# Nanobody substitutions against a DUF995 protein

The starting design is a nanobody set against a DUF995 domain-containing protein from Roseovarius azorensis.

Target: MRADWNIFDPEEQLVQGNIHKPDFDIASGKEQGLSLKRIDAQEVARMYFGKTWRWEDGHAYFGNNGALTATAENNSVGEGKWYVTGKGELCIEARWSSANYDSVDNKRCWAHAGDNSARIWQTPTSDMRAWHVFEPGKNLINGNPYARRFTHLKRKSDG

Starting binder: EVQLVESGGGLVQPGGSLRLSCAASGYSLSTYEVGWYRQAPGKGREFVAAISITGITNYADSVKGRFTISRDNSKNTVYLQMNSLRAEDTAVYYCAAMKPNRPRFSYWGQGTQVTVSS

Numbering is sequential along each chain, not by an antibody scheme. All structures and outcomes here are computed predictions, with no binding measured.

The binder's CDR3 lies across a target sheet rich in tryptophan, while CDR2 meets the loop carrying target D127 and R129. In CDR1, binder E33 forms a salt bridge with target R108. Framework residues R45 and W108 rest against target V104.

## 1. I53F/T54Y/P100M

Binder I53 touches target I26, and T54 hydrogen-bonds to target D127 and R129. Binder P100 sits against target F24, P124 and H132. Predicted binding of this mutant is diminished.

The binder shifts. F53 trades target I26 for A130, Y54 keeps only its backbone hydrogen bonds, and M100 leaves target F24. The added bulk may fit poorly, but no single substitution can be blamed.

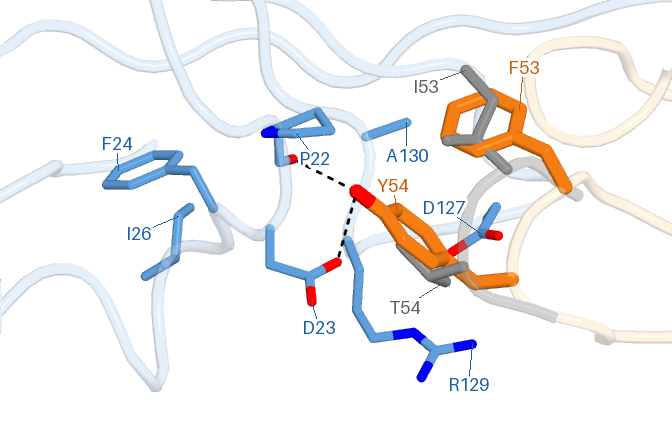
T54Y and I53F near target I26, D127, R129 and A130, with old side chains gray, new ones orange and target residues blue. Each close-up shows one of several predicted models, with close polar atoms joined by dashes; the text counts only contacts that most of the models share.

## 2. T54S/K99G/N101D

Binder T54 bonds to the target's D127 loop, K99 to target R108 through its backbone, and N101 touches target H132. Together, these substitutions probably make no real difference to predicted binding.

In a shifted pose, S54 still hydrogen-bonds to target D127, though not to R129. G99 and D101 keep their predecessors' contacts, which may explain the tolerance.

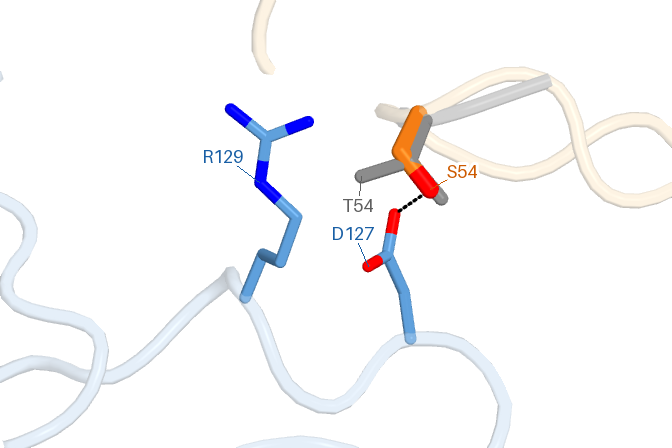
T54S beside target D127 and R129, with the old binder laid onto the new pose.

## 3. K99R/N101V/R102K

Binder K99 and R102 both make backbone hydrogen bonds to target R108. R102 also leans on target W55, and N101 on target H132. For modelled binding, the combination is detrimental.

Those contacts survive, and K102 adds a salt bridge with target D57, while binder R104 loses its bridge to target E73. The contacts do not clearly explain the decline.

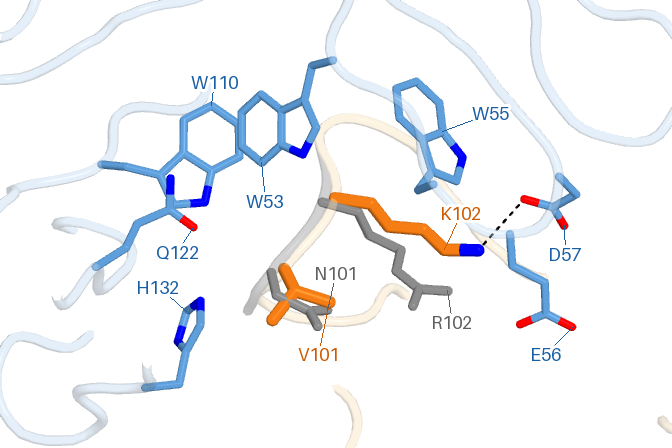
R102K and N101V near target W55, D57 and H132.

## 4. N101G

Binder N101 rests against target H132. Under N101G, predicted affinity moves downward.

Glycine only grazes the target, and the backbone bond to target R108 passes from binder K99 to P100. A side chain here probably helps fill the interface and steady the loop.

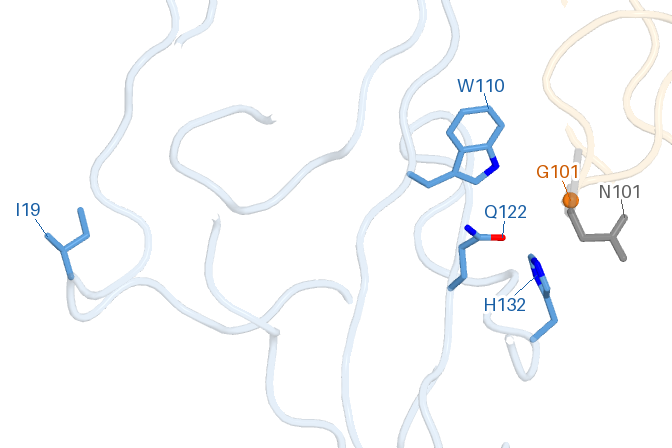
N101G near target W110, Q122 and H132.

## 5. N58I

Binder N58, in CDR2, has no lasting contact with the target. In the N58I mutant, computed binding is weakened.

Isoleucine makes no lasting contact either, but the binder shifts and its W108 meets target Y101. The contacts offer no explanation, so the effect may be indirect.

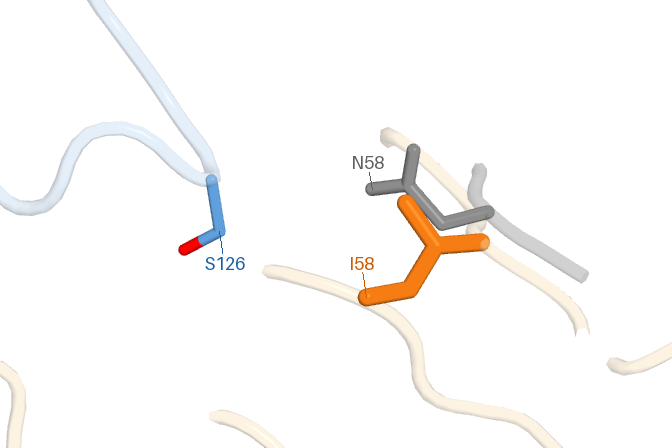
N58I with target S126.

## 6. Y27N/N101V/P103G

Binder Y27 has no regular partner, N101 touches target H132, and P103 nestles among target W53, W55, I92 and W110. This set is expected to impair binding severely.

G103 hardly reaches the target. Although V101 gains a backbone bond to target W55, the pose changes and binder R104 loses its bonds to target E73 and S76. Emptying the hydrophobic pocket is a plausible cause, though it is not tested alone here.

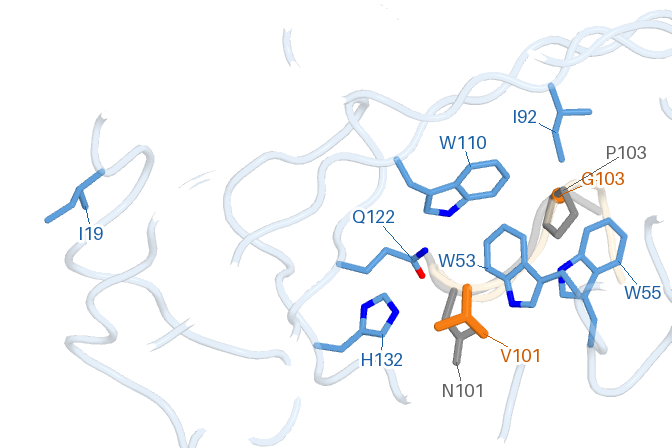
P103G and N101V among target W53, W55, I92, W110 and H132.

## 7. Y27L

Binder Y27, in CDR1, makes no persistent target contact. As far as predicted binding goes, Y27L is neutral.

Leucine also stays clear of the target, so the interface seems not to need this aromatic ring.

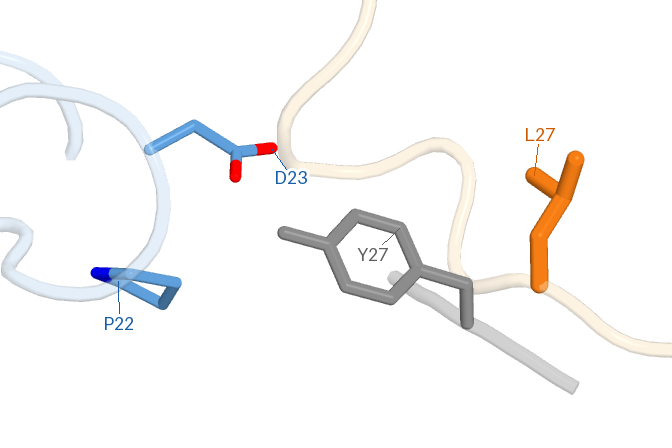
Y27L with target P22 and D23.

## 8. F105L

Binder F105 lies against target N106. Under F105L, modelled affinity stays about where it was.

Leucine reaches target W96 and V104 as well as N106, and binder Y107 meets target E73. Binder R104, however, loses its hydrogen bond to target S76, so gains and losses may cancel.

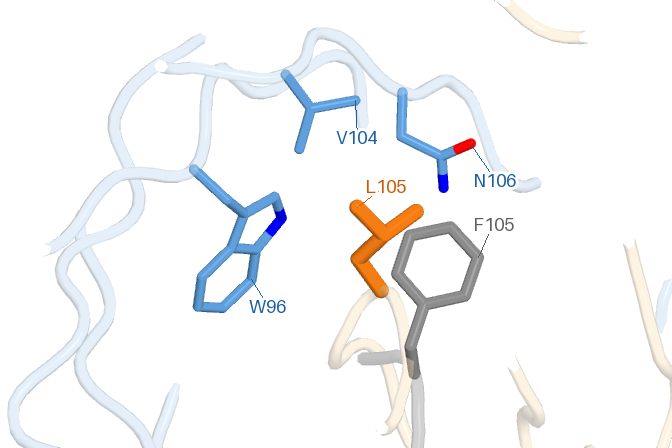
F105L beside target W96, V104 and N106.

## 9. E33H/I53V/P103L

Binder E33 bonds to target R108 and S126, I53 touches target I26, and P103 occupies the tryptophan-lined pocket. Predicted binding of this mutant is greatly diminished.

No reliable placement of the binder emerges, so new contacts cannot be read. Losing the negative charge opposite target R108 could be responsible, as could replacing the compact proline ring.

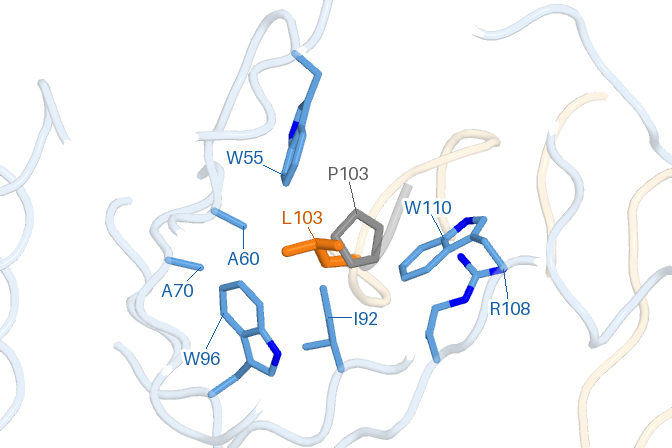
P103L among target W55, I92, W96 and W110.

## 10. I53W

Binder I53 contacts target I26. I53W probably impairs binding, according to the prediction.

The tryptophan touches both target I26 and A130, but the binder moves. As with phenylalanine in design 1, a large ring may fit only by displacing the rest of the interface.

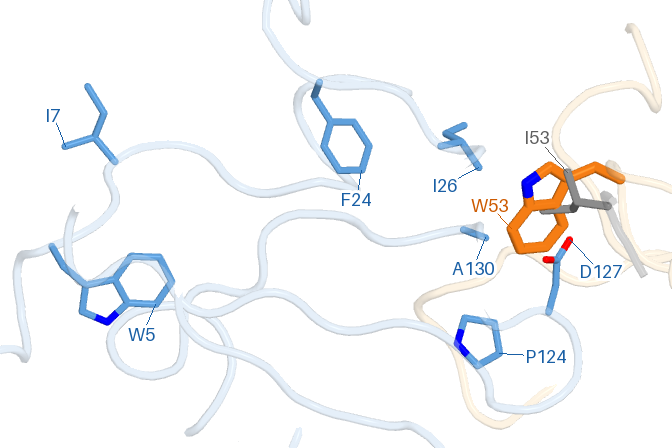
I53W near target F24, I26 and A130.

## 11. Y32R/P100L/N101Y

Binder Y32 has no stable contact, P100 meets target F24, P124, H132 and W110, and N101 touches target H132. For computed binding, the trio is strongly detrimental.

The pose changes, and R32 finds no partner. L100 leaves target F24 and moves its backbone bond from target W110 to R108, while Y101 extends to target P10. Two larger neighbors may crowd this part of CDR3, though their effects cannot be separated from that of Y32R.

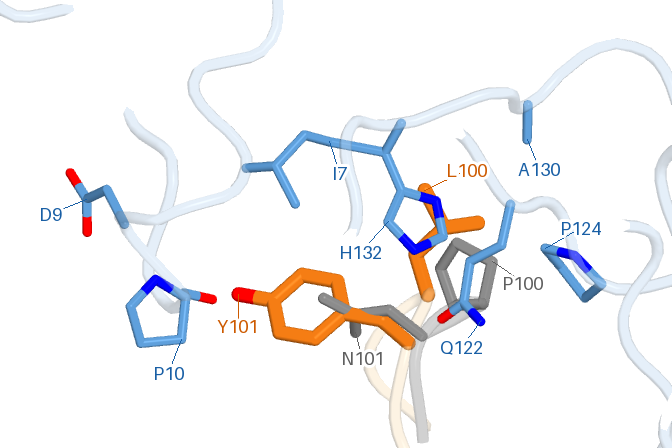
P100L and N101Y near target P10, P124, A130 and H132.

## 12. S52A

Binder S52 touches target D127 and hydrogen-bonds to it. Under S52A, expected affinity falls.

Alanine keeps the touch but loses the bond. Since only a hydroxyl is removed, its pairing with the target aspartate very likely matters.

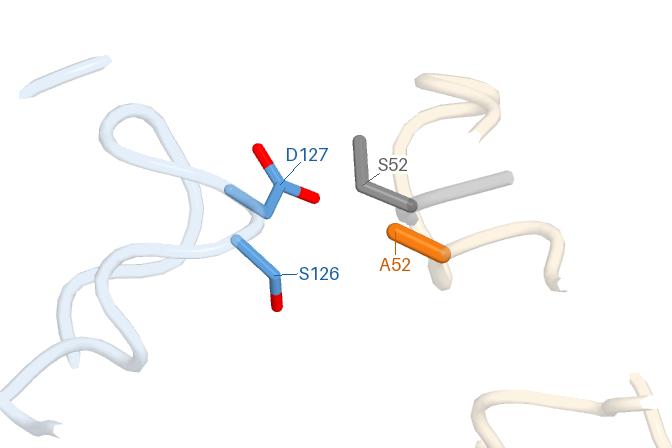
S52A beside target S126 and D127.

## 13. T54S/N101D/R102S

Binder T54 bonds to target D127 and R129, N101 touches target H132, and R102 contacts target W55 and R108. Predicted binding of this mutant is enhanced, and it becomes the best design so far, carrying all three substitutions forward.

S54 holds only target D127, while D101 and S102 keep the old contacts. Binder R104 switches its salt bridge from target E73 to D57, and binder S106 also hydrogen-bonds to D57. Shortening residue 102 may permit this arrangement. Design 2 shares the other two substitutions, but it also has K99G, so the credit remains uncertain.

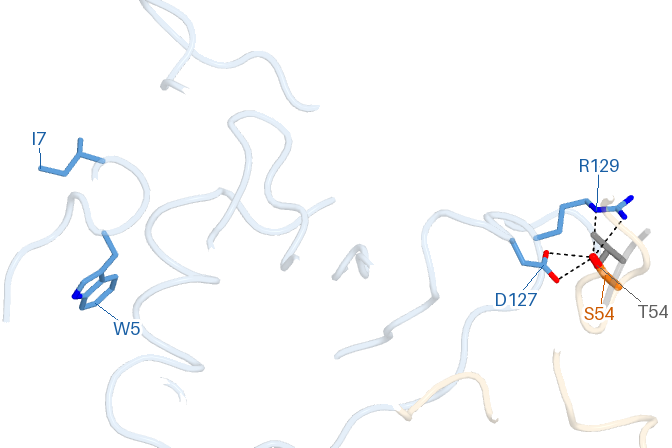
T54S near target D127 and R129.

## 14. P103K

In the best design so far, binder P103 sits among target W55, I92, W96 and W110, with a backbone bond to target N106. P103K is predicted to impair binding drastically.

The binder can no longer be placed with confidence. A long, charged side chain presumably suits this hydrophobic pocket badly. Glycine and leucine also appear here in much weaker predicted binders, suggesting that proline's shape and rigidity count too.

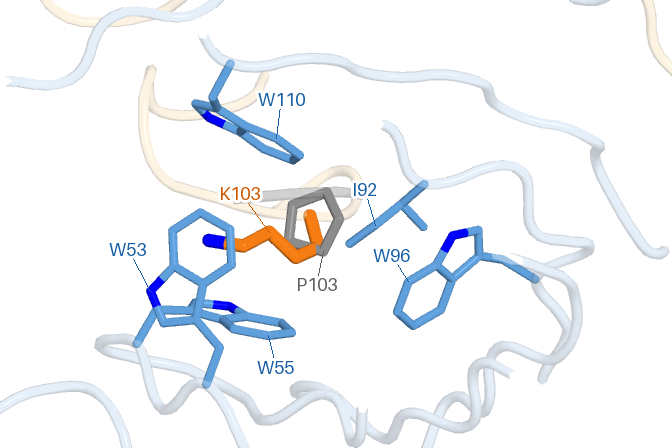
P103K among target W55, I92, W96 and W110.

## 15. I56H/P100L/D101H

Binder I56 touches target D127, P100 contacts target W110 and P124, and D101 touches target H132. In terms of modelled binding, these substitutions are detrimental.

H56 now hydrogen-bonds to target R129 and H101 to target Q122, while L100 adds contacts with target R108 and H132. These gains do not explain the outcome, although every design that replaces P100 has fared worse.

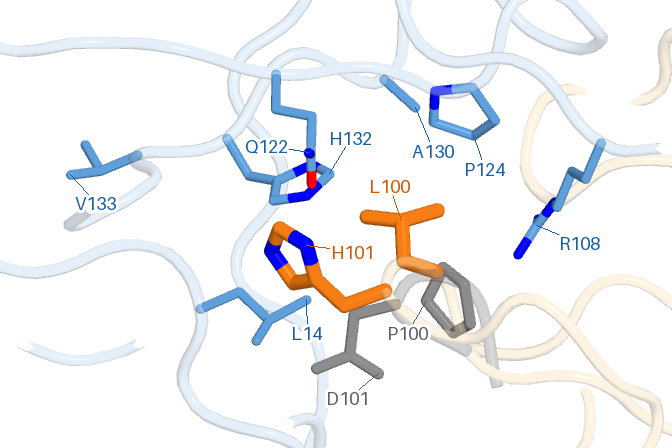
D101H and P100L near target R108, Q122, P124 and H132.

## 16. K99G

Binder K99 now forms a salt bridge with target E56, besides its backbone bond to target R108. Under K99G, predicted affinity moves upward, and the substitution is kept.

Glycine retains the backbone bond. Binder Y32 takes over at target E56, touching it and forming a hydrogen bond. Binder S102 gains a hydrogen bond to target W55, while P103 loses touch with target W110. Removing lysine may make room for the tyrosine and let the loop settle. The benefit may depend on context, since design 2 includes K99G without a gain.

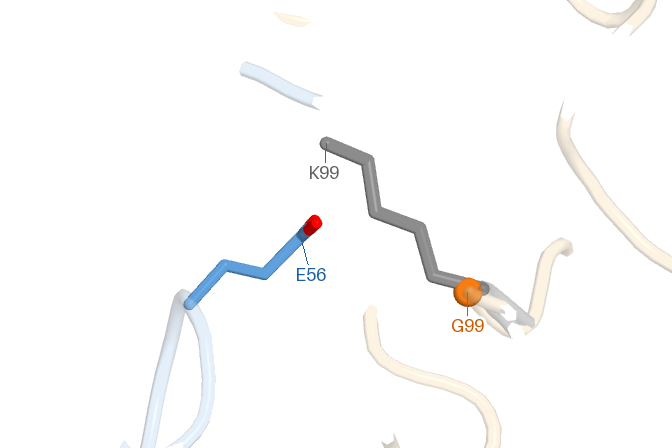
K99G beside target E56.

## What the target asks of a binder

The best design overall is T54S/K99G/N101D/R102S. It is predicted to bind far better than the starting design, with a confidently modelled interface.

Final binder: EVQLVESGGGLVQPGGSLRLSCAASGYSLSTYEVGWYRQAPGKGREFVAAISISGITNYADSVKGRFTISRDNSKNTVYLQMNSLRAEDTAVYYCAAMGPDSPRFSYWGQGTQVTVSS

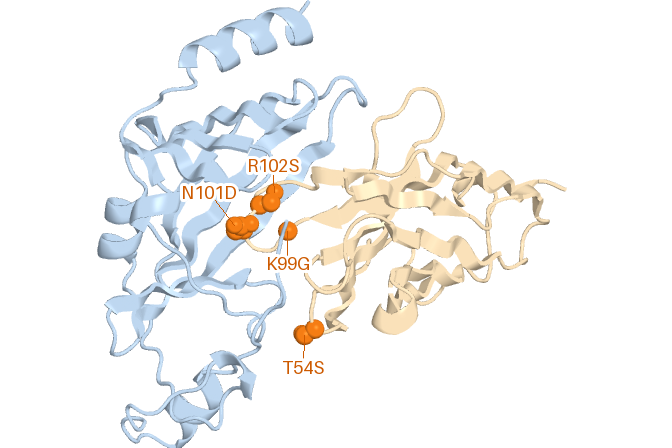
The whole final complex, with the target pale blue, the binder pale orange and the side chains that differ from the start as orange spheres.

The predictions favor a compact CDR3 whose backbone hydrogen-bonds to target N106, R108 and W110. Proline suits binder position 103, against target W55, I92 and W96, and appears preferable at 100. Glycine at 99 and serine at 102 work well together, while 101 seems to need a modest side chain, here an aspartate paired with target R2.

Around this core, the favored design matches the target's charges with polar partners. Binder E33 faces target R108, binder R104 and S106 engage target D57, and binder Y32 and Y107 bond to target E56. In CDR2, hydroxyls at 52 and 54 hold target D127. Binder framework residues Y37, R45 and W108 cover target V104.

Leucine is tolerated at binder positions 27 and 105 in the starting design. The predictions argue against replacing P103, putting a large ring at 53, removing the hydroxyl at 52, stripping 101 to glycine or placing isoleucine at 58.